A methionine set on a helix, among leucines and arginines, marks the binding site on this archaeal TrmB C-terminal domain-containing protein. The binder is a 94-residue minibinder. All structures and outcomes here are computed, and none has been measured.

Target: MVELFPTICGKNLNKQKKSIPDDYTDKNLVVITAFQRWHQELVDNMISNLEQLNVNDTHYIIEVPVVSQLSLLRRMRLDAIMRVGIRDYTIRERTVTVYTDKEEFKQKLGIKNEEEIHWFIVNTPTKSILARGSGVMSIDEITQFIS

Starting binder: MKKTVIVEDDDGNIYEVTIEDKDDEGIITAYFKATDSNGKISTESITGKVKSSNPLVYKKLKNWADNLDDTDDDAALKEFLYDIAEKVEDVEEQ

Folding the sequences together gives this model.
């Protein structure tokens, strides 16, 4: 049975609403979900590995901070905190924050824990999940995928 | 001075922004009330130090943000005040 990526809605750090994967149409998509502030180093390492192998030429790469549901003013305050920490427009564009019930989010995606980052490679025309895993994707893992 | 501006965004959320300042002390207080499209209300208040004689709420917010240091303690507040000022500017300048 083919596993499908569910529709996930959020807003990037340039304040643009995004529907994942529907807004990413011209290339397949790498989605990297993060649940902890200290996950940022892991996400950065994974993106560095992907870019070293030019995956960004053939795939959109997005980061998805997954945050508990907050009131409007609290979301604006947290968005401000994240924008202060990420000033680059391109990095802000690829960072799509999702305010949601984390347990429902994990259930939708089959994510087992919030201790690791979890990544998905999605065929955007079909929404099928081509590959998934947790932790930083190694150079060897990426090489096997793109070969 | 005490002045309130009400802003509605494209998603139907309503923001009520009230500025109260004491010019002789250089104290400014902002009261924020946000009502989402489902009617859920949240409120917040922030006090700071800045003088502004401008009667426009968004200009007071921008001036306040301009006078905050871009340090970890104030950087997020600075960004938040600019974000609110932008929403209020769209209404006050029409």

That methionine is target M76. The binder's sheet meets target L72 and L73, while its second helix lies against target M76, R77, A80, I81, R83 and V84. Target K15, K17 and R87 add positive charge. Each candidate is compared with the parent, the best design so far.

## Candidate 1

What does D83Y do in the binder's second helix?

Result: The predicted effect is strongly negative. Binder D83 forms a salt bridge with target K15, and the mutant cannot be placed reliably. A bulky, neutral ring probably cannot replace that charge pairing.

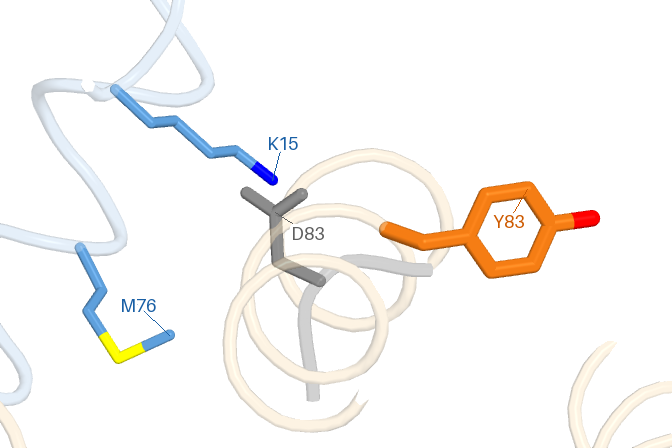
D83Y overlaid on the parent's pose near target K15 and M76, with the old side chain gray, the new one orange and target residues blue. In every panel, a dashed line is a polar contact in that particular model; the discussion ignores those that don't recur across predictions.

## Candidate 2

How does N63D/I84M, with a mutation in each binder helix, fare?

Result: It scores above the parent and replaces it. Binder position 63 has no stable target contact either way, while M84, like the isoleucine before it, rests against target M76. Flexible methionine may fit better, though neither mutation is tested alone. The gain comes despite binder D70 losing its salt bridge to target R87.

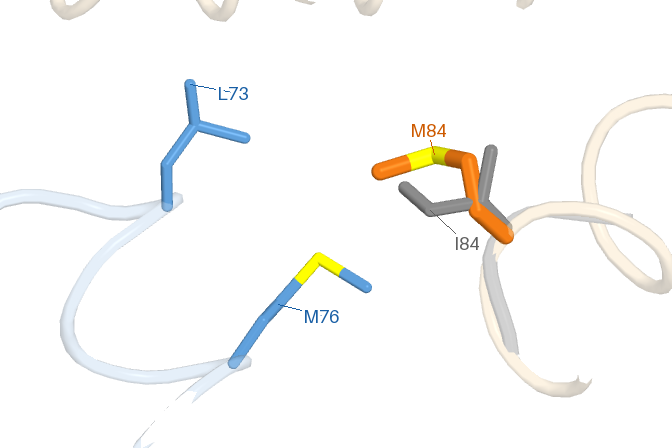
I84M beside target L73 and M76.

## Candidate 3

What follows from M84S at that same helix position?

Result: The modelled interface deteriorates sharply. Binder M84 lies against target M76, and with serine the binding mode becomes uncertain. A small polar group presumably leaves uncovered what isoleucine and methionine both bury.

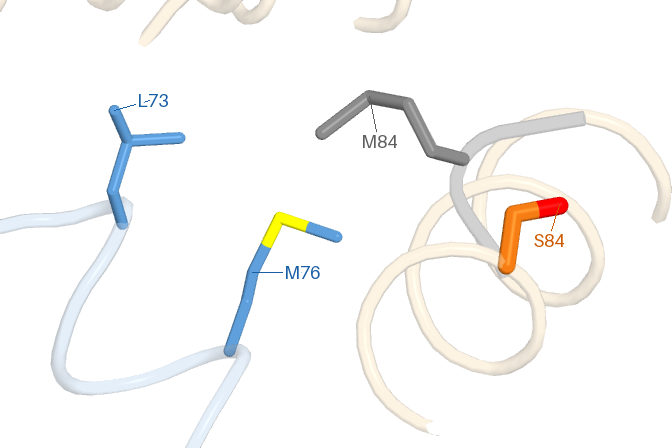
M84S overlaid on the parent's pose, with target L73 and M76.

## Candidate 4

What happens when F80Y adds a hydroxyl to the binder's second helix?

Result: The modelled interface improves, making this the new parent. Tyrosine keeps phenylalanine's contacts with target M76 and R77, and binder S42 now meets target L73. The hydroxyl may suit the polar surroundings of the arginine while the ring still covers the methionine.

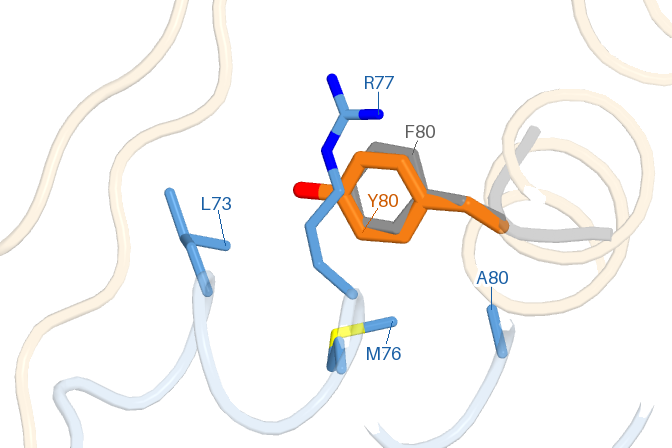
F80Y among target L73, M76, R77 and A80.

## Candidate 5

Does E20D, in the binder's second strand, matter?

Result: The prediction is essentially unchanged, and the parent stays. Neither acid holds a contact with the target, and the charge is conserved.

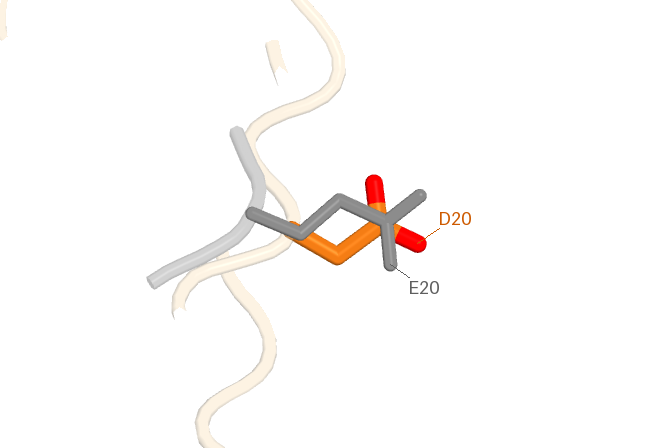
E20D, with no target residue near enough to draw.

## Candidate 6

How does D36G/E44Q/A75V, spanning the binder's sheet and second helix, compare?

Result: It scores far below the parent, with no dependable docking. In the parent, binder D36 leans on target L72, E44 pairs with target R77, and A75 touches target V84. Losing a side chain, neutralizing a charge or adding bulk could each be responsible.

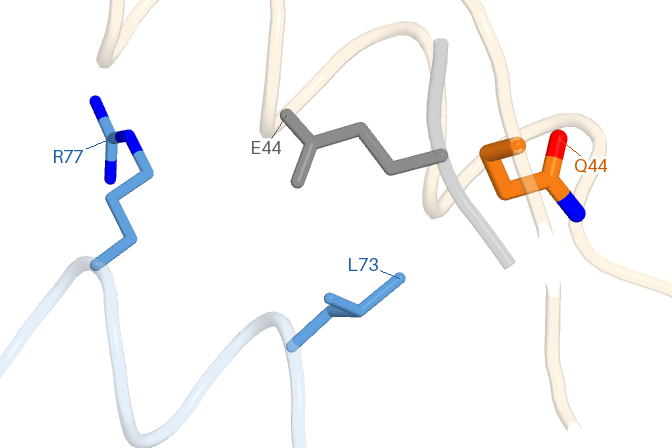
E44Q near target L73 and R77.

## Candidate 7

What comes of D36N/S42R/Y80N, in the same sheet and helix?

Result: The predicted effect is heavily negative, and the model settles on no clear arrangement. In the parent, binder D36 meets target L72, S42 meets target L73, and Y80 covers target M76 and R77. Removing the ring or bringing arginine to a positive site may hurt, but the causes cannot be separated.

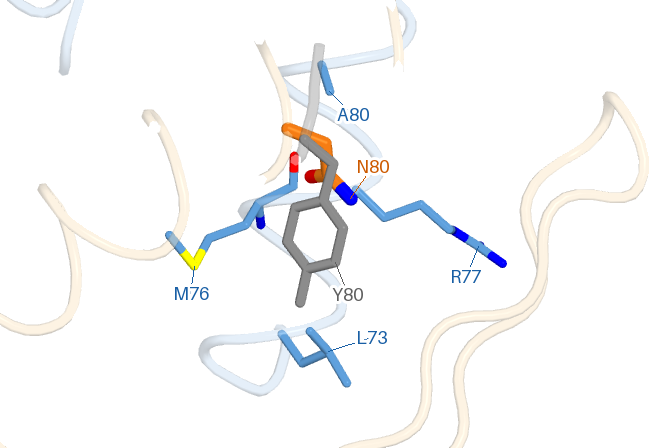
Y80N with target L73, M76, R77 and A80.

## Candidate 8

What is the effect of D23E in a binder loop?

Result: It scores about level with the parent, which is kept. Neither residue engages the target steadily, so the extra length probably matters little.

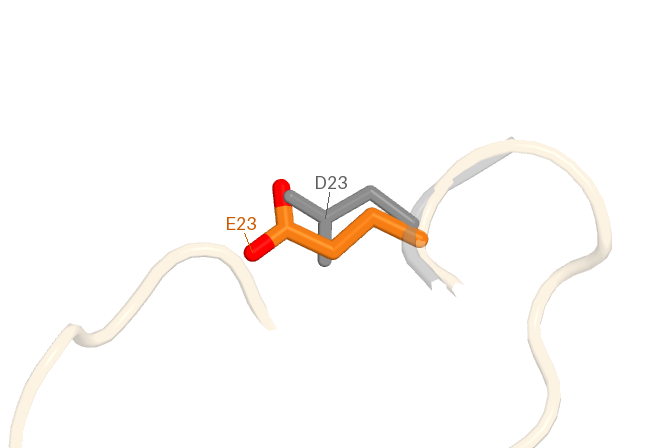
D23E, with no target residue within drawing range.

## Candidate 9

How does the binder respond to D36M/Y80F/E86D?

Result: The modelled interface deteriorates greatly. Yet binder M36 still meets target L72, F80 still covers target M76 and R77, and D86 still pairs with target K15. Binder Y15 even gains contact with target L72. Y80F undoes an earlier improvement, which may contribute, but the contacts do not explain the drop.

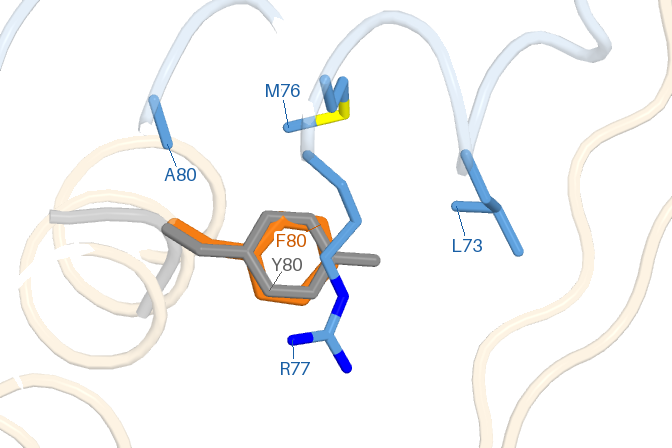
Y80F alongside target L73, M76, R77 and A80.

## Candidate 10

What does E44K/E79I do in the binder's fourth strand and second helix?

Result: The candidate scores well below the parent and has no trustworthy placement. Binder E44 normally pairs with target R77, and E79 pairs with target R83 while touching target A80 and V84. Lysine likely repels its arginine neighbour and isoleucine cannot form a salt bridge, though their shares are unknown.

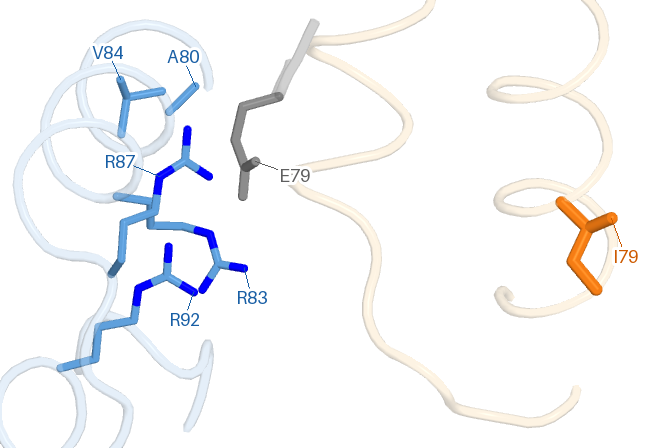
E79I overlaid on the parent's pose, with target A80, R83, V84, R87 and R92.

## Candidate 11

What about T43A/I46V in the binder's fourth strand, joined by L77E in its second helix?

Result: The predicted effect is severely negative, leaving the docking unresolved. In the parent, binder T43 only grazes target L73, and binder I46 and L77 only graze target R77. Such light contacts explain little; the mutations may instead disturb the binder's own core.

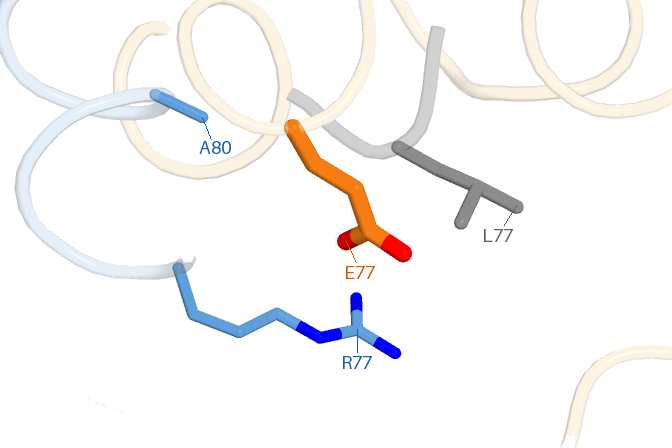
L77E overlaid on the parent's pose, near target R77 and A80.

## Candidate 12

How does shortening binder acids with E20D/E25D/E79D turn out?

Result: The predicted effect is positive, and this becomes the parent. Binder positions 20 and 25 still lack stable target contacts. Binder D79 keeps the salt bridge to target R83 and the contact with A80 but lets go of V84, while binder D83 gains contact with target M76. The shorter acid may seat the helix better, although E79D is never isolated.

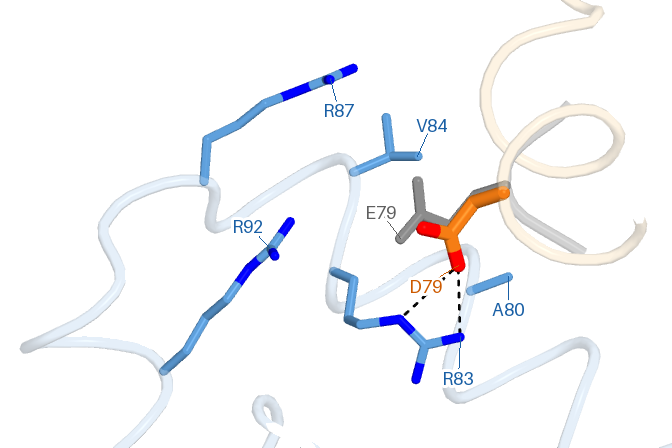
E79D with target A80, R83, V84, R87 and R92.

## Candidate 13

What happens with A34L/A75V, in the binder's third strand and second helix?

Result: The modelled interface deteriorates drastically, and no convincing complex emerges. In the parent, binder A34 sits against target L72 and L73, and A75 against target V84. Larger side chains may not fit. A75V also appears in candidate 6, but never alone.

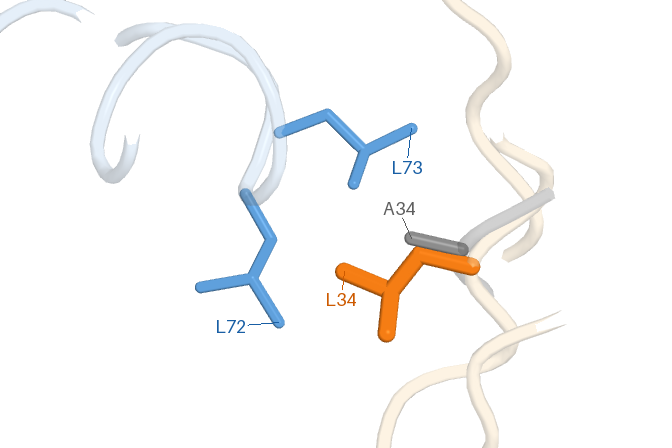
A34L facing target L72 and L73.

## Candidate 14

How does D70N/A75S/Y80W, in a binder loop and the second helix, perform?

Result: It scores far below the parent. Binder N70 loses the salt bridge to target R87, present again in this parent, while S75 still touches target V84. Binder W80 keeps target M76 but trades R77 for L73. Binder S42 loses target L73, D79 no longer lies against target R83, and E86 loses its salt bridge to target K15. The larger ring may shift the helix, though any of the mutations could contribute.

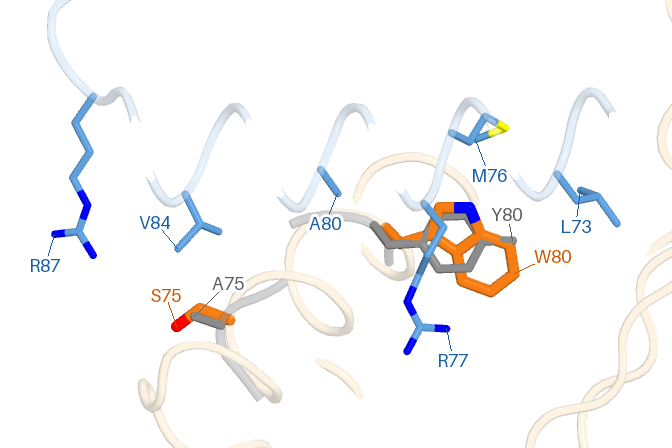
Y80W and A75S with target L73, M76, R77, A80, V84 and R87.

## Candidate 15

What does D11L/E44G, in a binder loop and the fourth strand, bring?

Result: The predicted effect is strongly negative. Binder L11 still touches target K17 but cannot keep the salt bridge. Binder G44 gives up the pairing with target R77 and merely brushes L73. Binder Y15 gains contact with target M76, which apparently cannot offset the lost charges.

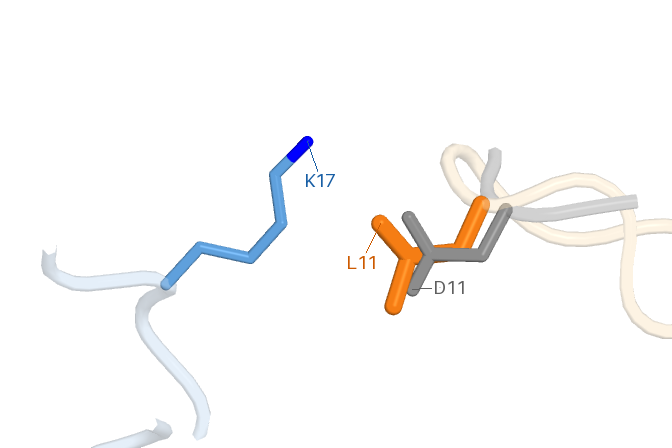
D11L beside target K17.

## What the target wants

The best design is candidate 12, carrying E20D/E25D/N63D/E79D/F80Y/I84M. It scores far above the start, and its interface is predicted with confidence.

Final binder: MKKTVIVEDDDGNIYEVTIDDKDDDGIITAYFKATDSNGKISTESITGKVKSSNPLVYKKLKDWADNLDDTDDDAALKDYLYDMAEKVEDVEEQ

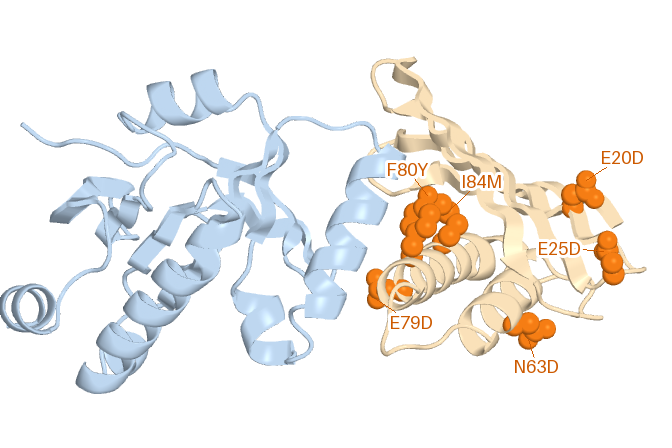
The final complex, with the target pale blue, the binder pale orange and side chains that differ from the start as orange spheres.

The predictions favor a hydrophobic centre ringed by acids. Over target M76, they favor tyrosine at binder position 80, ahead of phenylalanine, and a sizeable nonpolar residue such as methionine at 84. Binder F32 and A34 cover target L73, and N13, A34 and D36 meet target L72. Small residues appear suitable at binder 34 and 75.

Around this centre, the favored design pairs binder D11 with target K17, E44 with R77, D70 with R87, D79 with R83, and D83 and E86 with K15. Swapping one acid for another at binder 20 or 23 makes little predicted difference.

The predictions disfavor tyrosine at binder 83 and serine at 84. With less certainty, because the mutations come in groups, they also argue against removing the other interface acids, enlarging the alanines at binder 34 and 75, or placing asparagine or tryptophan at binder 80.